Side-chain replacements in an antibody Fv against a bacterial DUF4926 protein

The target is a bacterial DUF4926 domain-containing protein, and the sequence used here may be just one domain of it.

Target sequence: MMNELNRFVLTEDLPEHGLSAGDLGTIVMVHQPEGDYSGPEGYTAEFTFLTGETRAVVDLRPDQVRPARDGEVARATKAA

The binder is an antibody Fv, with residues numbered sequentially along each chain.

Starting design: VH: EVQLVESGGGLVQPGGSLRLSCAASGFTISSYKMHWVRQAPGKGLEWVGAILPAKGLTNYADSVKGRFTISADTSKNTAYLQMNSLRAEDTAVYYCARLTLGLPAFILRYWGQGTLVTVSS VL: DIQMTQSPSSLSASVGDRVTITCRASQVIDDELAWYQQKPGKAPKLLIYAADNLQSGVPSRFSGSGSGTDFTLTISSLQPEDFATYYCQQSYSSSRTFGQGTKVEIK

This is the structural model for those sequences.
């Protein structure tokens, strides 16, 4: 389970948003299930360019995110 | 009880502007993503856009991009849809809706009653 | 955007009939599909979420099935209050696109 402001690594491509597996994002909201729904939590996440400008805002399932691991670093590359 | 109440609809000439409001009660909008959906008379539902009020982050359908602006005032627990450069095809009932929680809960469970916008000479 | 195509666009049926409505997505959306009912002058009402989960308070004559790209809403025995328009909606992408609707009318 991820929390608000956690950094995460995208686990699959999202071509409709111009995003690739391995892209780094930030959780900006966690959607907990309400009493009638038994599904897992959901996330709203922001991806930014290195300049800080918003690149994409997407809703994600838990299987589309993984925590950033100790020692992982960002590397400048062109967006897909 | 979750309630959403739209207001601000009316008759407007092509090229005109109109601002719709969505007053929320029973929840705090800064904790949710808010959506606008419209329905032309006798037609189907069309997603217009969304806002994450806590961060001010927005998304828009291509059909309204550059003409419509979604905003929120968390102190009034209200979301807004500013519509500019209106066209006849923007004539519709406009609903606000709240994204429900979690997976599969990225669906629109709570809807307002809608407010009619008519764009006509 | 993910396109959602419903079939049929309209149908006529009698009380007691079994009604089946289909929805096809332009790409795989797993089970991220919802069904809504809308009556004239009213906001849409959620019926089914995650393809086959019945929303609380919805009669058991409604059921959903499907995954991937092809989905079905079934009303096992049509009641007078079920004459309405039905929409599918994908929740896989942030755009939340809807099908064009299926109008169920009294025969």
């Amino acid at each position: 389970m991820m929390n608000e402001l956690n950094r995460f690594v995208l686990t699959e491509d999202l071509p409709e948003h111009g995003l690739s597996a391995g892209d780094l994002g930030t959780i900006v909201m966690v959607h907990q299930p309400e009493g009638d729904y038994s599904g897992p939590e959901g996330y709203t996440a922001e991806f930014t360019f290195l300049t800080g400008e918003t690149r994409a805002v997407v809703d994600l399932r838990p299987d589309q995110v993984r925590p950033a691991r100790d020692g992982e670093v960002a590397r400048a590359t062109k967006a897909a | 009880e979750v309630q959403l109440v739209e207001s601000g609809g009316g008759l407007v000439q092509p090229g005109g502007s109109l601002r719709l409001s969505c007053a929320a009660s029973g929840f705090t909008i800064s904790s949710y993503k808010m959506h606008w959906v419209r329905q032309a008379p006798g037609k189907g539902l069309e997603w217009v856009g969304a806002i994450l009020p806590a961060k001010g982050l927005t998304n828009y359908a291509d059909s309204v991009k550059g003409r419509f602006t979604i905003s929120a005032d968390t102190s009034k627990n209200t979301a807004y849809l500013q519509m500019n450069s209106l066209r006849a095809e923007d004539t519709a009932v406009y609903y606000c809706a709240r994204l429900t929680l979690g997976l599969p809960a990225f669906i629109l469970r709570y809807w307002g009653q809608g407010t009619l916008v008519t764009v006509s000479s | 955007d993910i396109q959602m195509t419903q079939s049929p666009s309209s149908l006529s049926a009698s009380v007691g009939d079994r009604v089946t409505i289909t929805c096809r997505a332009s790409q795989v959306i797993d089970d991220e599909l919802a069904w809504y009912q809308q009556k004239p002058g009213k906001a849409p009402k959620l019926l089914i979420y995650a393809a086959d989960n019945l929303q609380s308070g919805v009669p058991s004559r409604f059921s959903g099935s499907g995954s991937g790209t092809d989905f079905t809403l079934t009303i096992s025995s049509l009641q007078p209050e079920d004459f309405a328009t039905y929409y599918c909606q994908q929740s896989y992408s942030s755009s939340r696109t809807f099908g064009q609707g299926t109008k169920v009318e009294i025969k």

The site spans a group of strands, the neighbouring loops and a short helical stretch. On the strands, the target presents the nonpolar V28, M29 and V57 alongside H31, G42, T44 and the acidic E46 and D59. The loops add E12, E34, Y37 and R61, and the helix carries E16 and H17.

All structures here are predictions, and their effects on binding are computed, not measured. Each mutant carries one replacement and is compared with the working design, the best one found up to that point.

1. Heavy-chain Y32V leaves computed binding essentially unchanged. The CDR-H1 tyrosine only grazes target M29 and E34, and valine keeps a faint contact with M29. The aromatic ring appears to contribute little from this peripheral position. The starting sequence remains the working design.

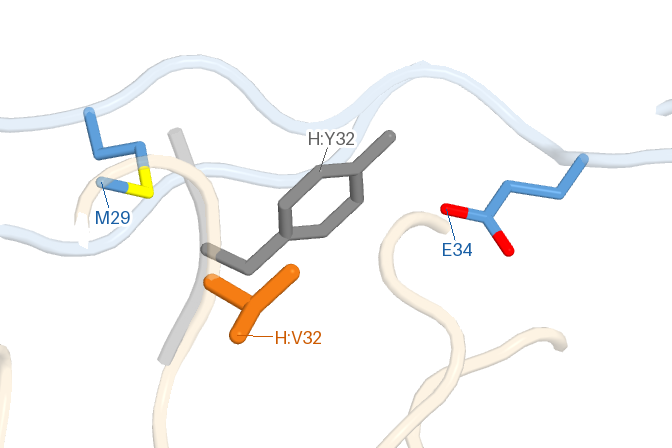
Heavy-chain Y32V near target M29 and E34, with the old side chain in gray, the new one in orange and target residues in blue. Dashes in these pictures mark polar contacts in a single prediction; some don't hold up in repeat predictions, and the text doesn't count them.

2. Heavy-chain P104R is predicted to bind far more tightly. The proline in CDR-H3 has no consistent contact with the target, and arginine merely brushes target R61, so direct contacts do not explain the gain. More happens nearby. Heavy-chain T100 now packs against target E34, while heavy-chain L101 makes a backbone-to-backbone hydrogen bond with E34 and rests against target E41. Heavy-chain L103 gives up its packing with target R61 and P62. Proline restricts the backbone, so removing it may let the loop settle differently, and a positive charge may also suit this acidic target. The mutant becomes the working design.

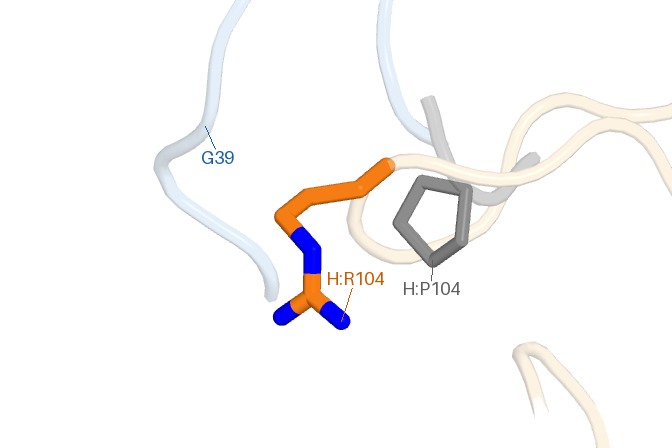
Heavy-chain P104R, drawn with target G39.

3. Heavy-chain N59F is a much poorer predicted binder. The CDR-H2 asparagine lies lightly against target V57. The mutant yields no reliable bound arrangement, so its contacts cannot be interpreted. A large ring may not fit where the small polar amide sits, but that is conjecture, and asparagine stays.

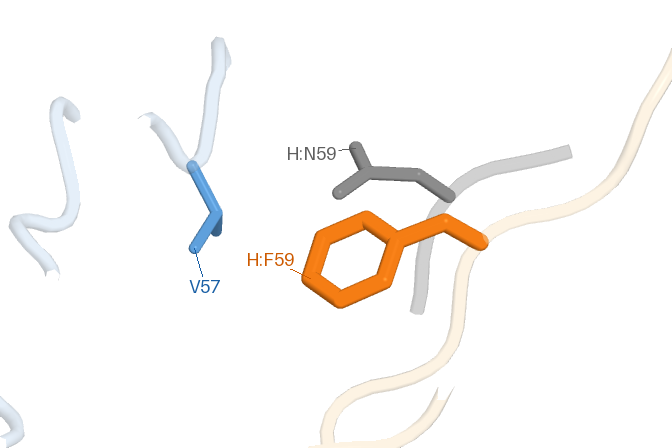
Heavy-chain N59F beside target V57.

4. With heavy-chain G102R, predicted affinity stays about level. The CDR-H3 glycine skims target P33 and Y37, whereas arginine skims target E34 without forming a salt bridge. Light-chain Y49 also loses its packing against target Y37. There is evidently room for a long side chain, but placing a positive charge near an acid does not guarantee a useful pair. The working design keeps glycine.

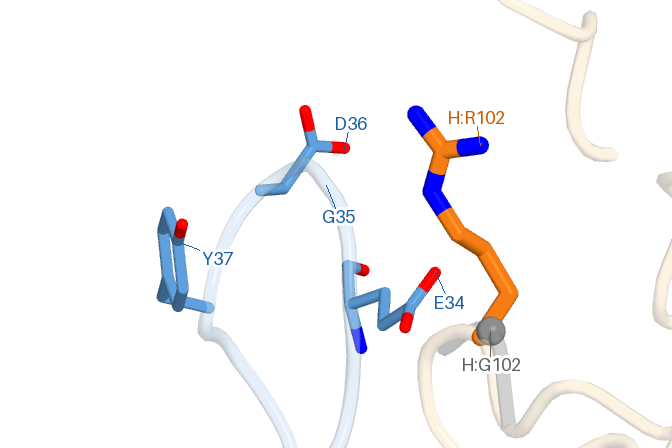
Heavy-chain G102R with target E34, G35, D36 and Y37.

5. Heavy-chain L57V sends computed binding sharply down. Leucine in CDR-H2 lies across target V28, E46 and V57, while valine reaches only V57. The salt bridge from heavy-chain K55 to target E4 also disappears, as does the hydrogen bond from light-chain S94 to the backbone of target D59. Both side chains are hydrophobic, so the likely problem is reach: valine is a carbon shorter and branches close to the backbone. Leucine is retained.

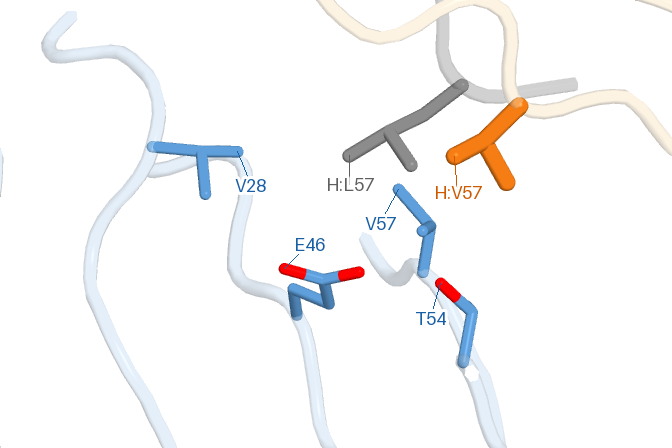
Heavy-chain L57V with target V28, E46, T54 and V57.

6. Heavy-chain L101Q is expected to be a much weaker binder. This CDR-H3 leucine nestles against target H31, Q32, P33 and E41, and its backbone hydrogen-bonds to that of target E34. Glutamine still packs against H31 and Q32 and adds a hydrogen bond to H31, but loses the rest. Packing is also lost between heavy-chain T100 and target E34, and between light-chain S93 and target H17. New contacts from heavy-chain L103 and F106 and light-chain Y92, to target P40, L60 and R61 respectively, do not compensate. The inference is that nonpolar bulk seats this loop better than a polar amide does, and the replacement is dropped.

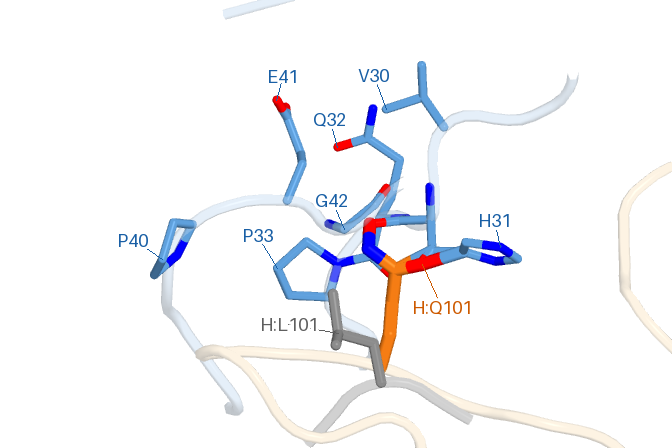
Heavy-chain L101Q among target V30, H31, Q32, P33, P40, E41 and G42.

7. Heavy-chain L52I makes little difference to predicted affinity. Leucine in CDR-H2 covers target V28, M29 and T44, and isoleucine keeps M29 and T44. In the light chain, Y92 and S94 lose hydrogen bonds to target E12 and the target D59 backbone, and S93 slips off target H17. A hydrophobic side chain of the same size seems adequate here, and those light-chain contacts appear dispensable in this mutant. The working design is unchanged.

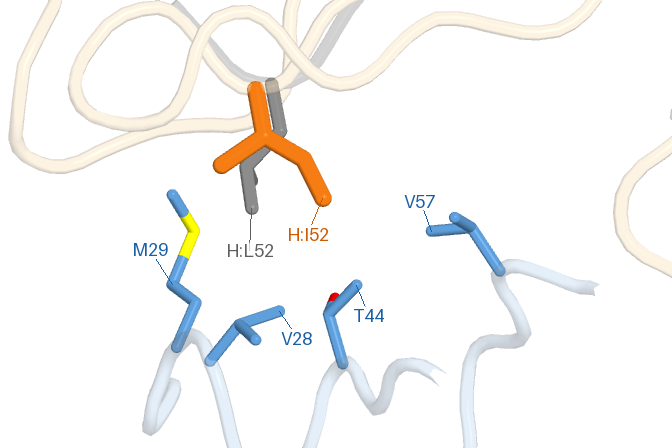
Heavy-chain L52I with target V28, M29, T44 and V57.

8. Light-chain Q27L is neither a better nor a poorer predicted binder. The CDR-L1 glutamine just reaches target E16, and leucine makes no lasting contact. At this edge of the interface, a hydrophobic side chain apparently finds nothing to bury against. Glutamine remains.

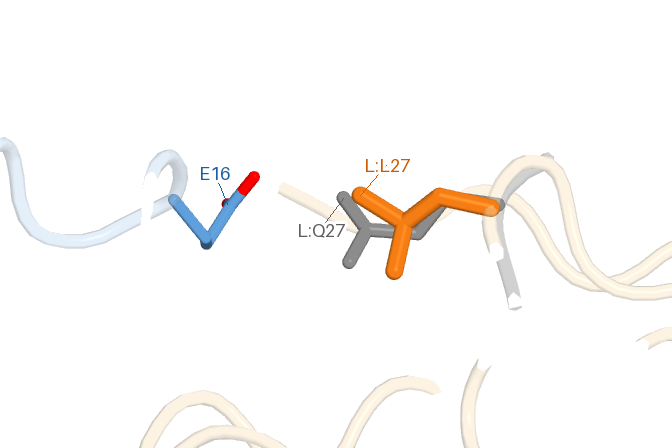
Light-chain Q27L near target E16.

9. Computed binding holds steady with heavy-chain S31K. Serine and lysine alike make only glancing contact with target M29 from CDR-H1, and light-chain S93 loses its packing with target H17. The added charge finds no acidic partner, which may be why it brings no benefit. It is not carried forward.

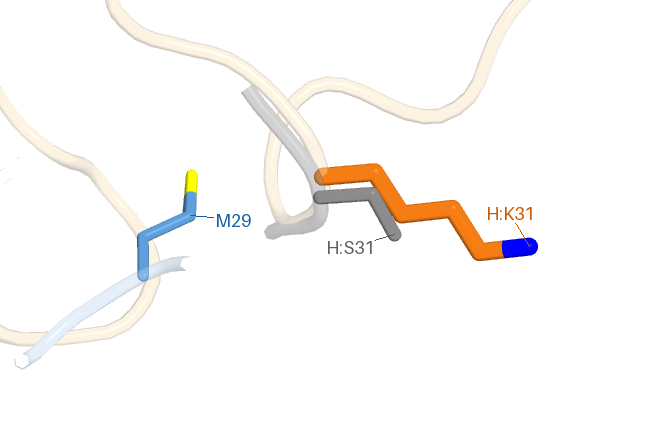
Heavy-chain S31K near target M29.

10. Heavy-chain T100H is predicted to bind far more weakly. Threonine in CDR-H3 packs against target E34, and so does histidine, so the contacts leave the drop unexplained. The larger ring might sit awkwardly where the antibody and target loops meet. The working design keeps threonine.

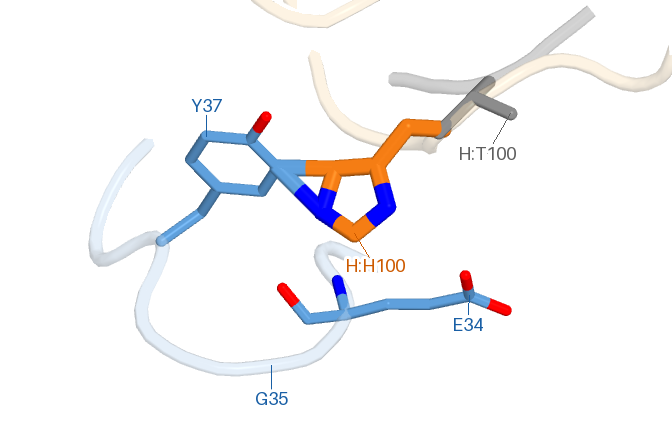
Heavy-chain T100H with target E34, G35 and Y37.

11. Heavy-chain Y32Q is expected to bind about as well as the working design. Glutamine, like tyrosine, has only a marginal contact with target M29. Together with the valine mutant, this suggests that the position is indifferent to aromatic, small nonpolar or polar character. Tyrosine stays.

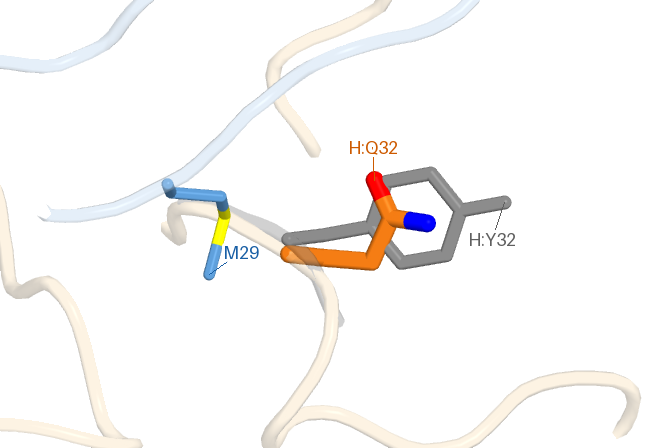
Heavy-chain Y32Q near target M29.

12. With light-chain S94T, computed binding goes up. The CDR-L3 serine hydrogen-bonds to the backbone of target V57 and D59, whereas threonine is modelled in looser contact with target H17, V57, V58 and D59. These contacts do not readily account for the improvement. Threonine keeps the hydroxyl and adds a methyl group, which may fill space or steady the loop. This mutant is the new working design.

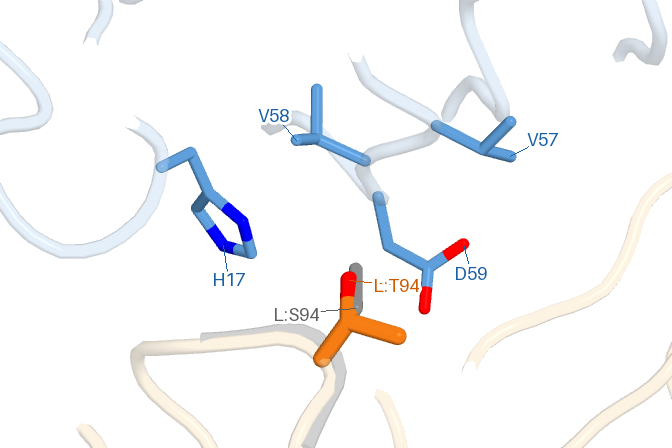
Light-chain S94T with target H17, V57, V58 and D59.

13. Predicted affinity is much lower for light-chain T94G. Of the target residues around threonine, glycine keeps only a faint touch on H17, losing V57, V58 and D59. Heavy-chain N59 also loses a hydrogen bond to the backbone of target V57. Taken together, the three residues tried here suggest that a small hydroxyl-bearing side chain helps hold the antibody against this strand, while glycine leaves a gap and a more flexible loop. Threonine is kept.

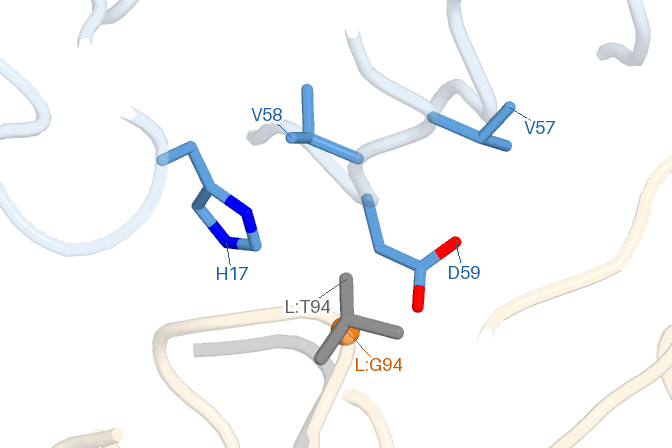
Light-chain T94G with target H17, V57, V58 and D59.

14. Light-chain D30E has no appreciable effect on computed binding. Aspartate in CDR-L1 forms a salt bridge with target R61. Glutamate preserves it, but the longer side chain also brings its negative charge close to target E12. The extra reach seems to offer no net advantage, so aspartate remains.

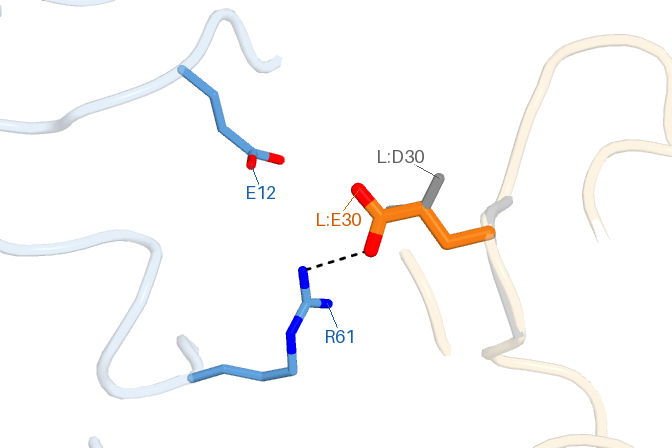
Light-chain D30E with target E12 and R61.

15. Heavy-chain F106I is a far poorer predicted binder. The CDR-H3 phenylalanine lies against target H31, G42 and D59, and isoleucine holds no stable contact at all. Heavy-chain L101 comes away from target Q32 and E41, and heavy-chain Y110 loses its hydrogen bond to target E34. Heavy-chain R104 and light-chain Y92 gain contacts with target R61, without making up the loss. Because target G42 has no side chain, it probably leaves a shallow surface that a flat ring can cover and a shorter branched group cannot. Phenylalanine stays.

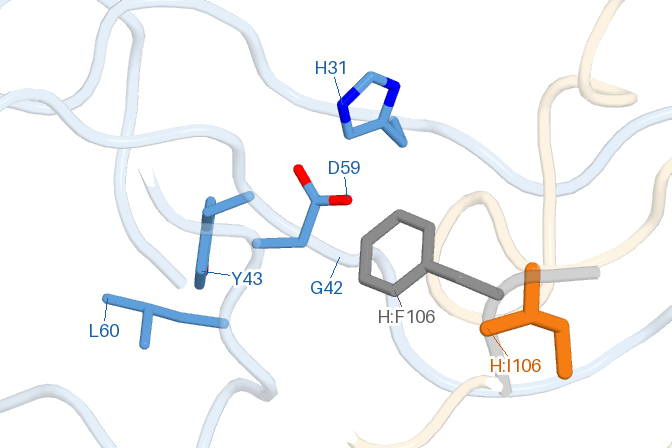
Heavy-chain F106I with target H31, G42, Y43, D59 and L60.

16. Heavy-chain F106W is predicted to bind about as tightly as the working design. Tryptophan keeps the packing against target H31, G42 and D59 and extends to target Y43. Target D59 also gains packing from heavy-chain K33 and a hydrogen bond to its backbone from light-chain T94. Compared with isoleucine, this supports the need for an aromatic ring, although a larger one brings no clear reward. The replacement is not adopted.

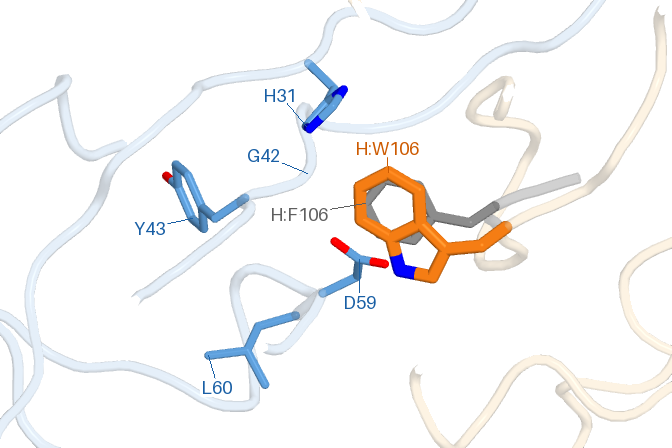
Heavy-chain F106W with target H31, G42, Y43, D59 and L60.

17. Heavy-chain K33R is expected to be a stronger binder. The CDR-H1 lysine forms a salt bridge with target D59. Arginine retains that pairing and also packs against target T44. Its broad, flat guanidinium group plausibly covers more of the strand surface while supplying the same charge. The mutant becomes the working design.

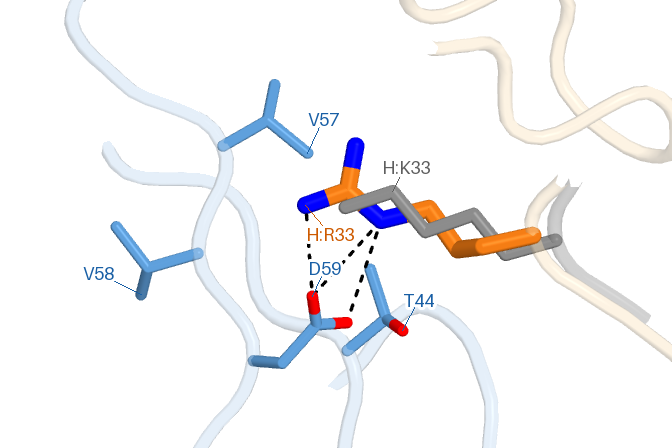
Heavy-chain K33R with target T44, V57, V58 and D59.

The best design overall combines heavy-chain P104R and K33R with light-chain S94T. Its predicted affinity is far higher than that of the starting design, and its interface is modelled with confidence.

Final design: VH: EVQLVESGGGLVQPGGSLRLSCAASGFTISSYRMHWVRQAPGKGLEWVGAILPAKGLTNYADSVKGRFTISADTSKNTAYLQMNSLRAEDTAVYYCARLTLGLRAFILRYWGQGTLVTVSS VL: DIQMTQSPSSLSASVGDRVTITCRASQVIDDELAWYQQKPGKAPKLLIYAADNLQSGVPSRFSGSGSGTDFTLTISSLQPEDFATYYCQQSYSTSRTFGQGTKVEIK

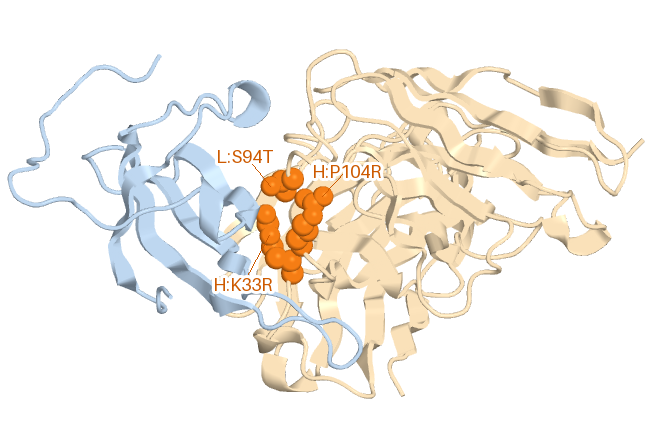
The whole final complex, with the target in pale blue, the binder in pale orange and the side chains that differ from the start as orange spheres.

Against this target, the predictions favor well-fitted nonpolar side chains flanked by paired charges. Heavy-chain 106 needs an aromatic ring, phenylalanine or tryptophan, over target H31 and G42. Leucine suits heavy-chain 101, against target H31 to P33, and heavy-chain 57, across target V28, E46 and V57. Heavy-chain 52 accepts either leucine or isoleucine against target M29 and T44. Arginine is preferred to proline at heavy-chain 104, apparently through an indirect effect on the loop.

Among the polar positions, the models favor arginine at heavy-chain 33, which joins light-chain R96 in pairing with target D59. Threonine is preferred at light-chain 94, where in the final model it hydrogen-bonds to target H17 and the target V57 backbone. That model also pairs heavy-chain R98 and R109 with target E34, heavy-chain K55 with target E4, and light-chain E32 with target R61, though no mutant tests these residues directly.

The predictions argue against bulky rings at heavy-chain 100 and, less certainly, heavy-chain 59. They also disfavor shortening heavy-chain 57, making heavy-chain 101 polar, removing the ring at heavy-chain 106, and placing glycine at light-chain 94. The replacements tried at heavy-chain 31, 32 and 102 and light-chain 27 and 30 are tolerated, but offer no predicted gain.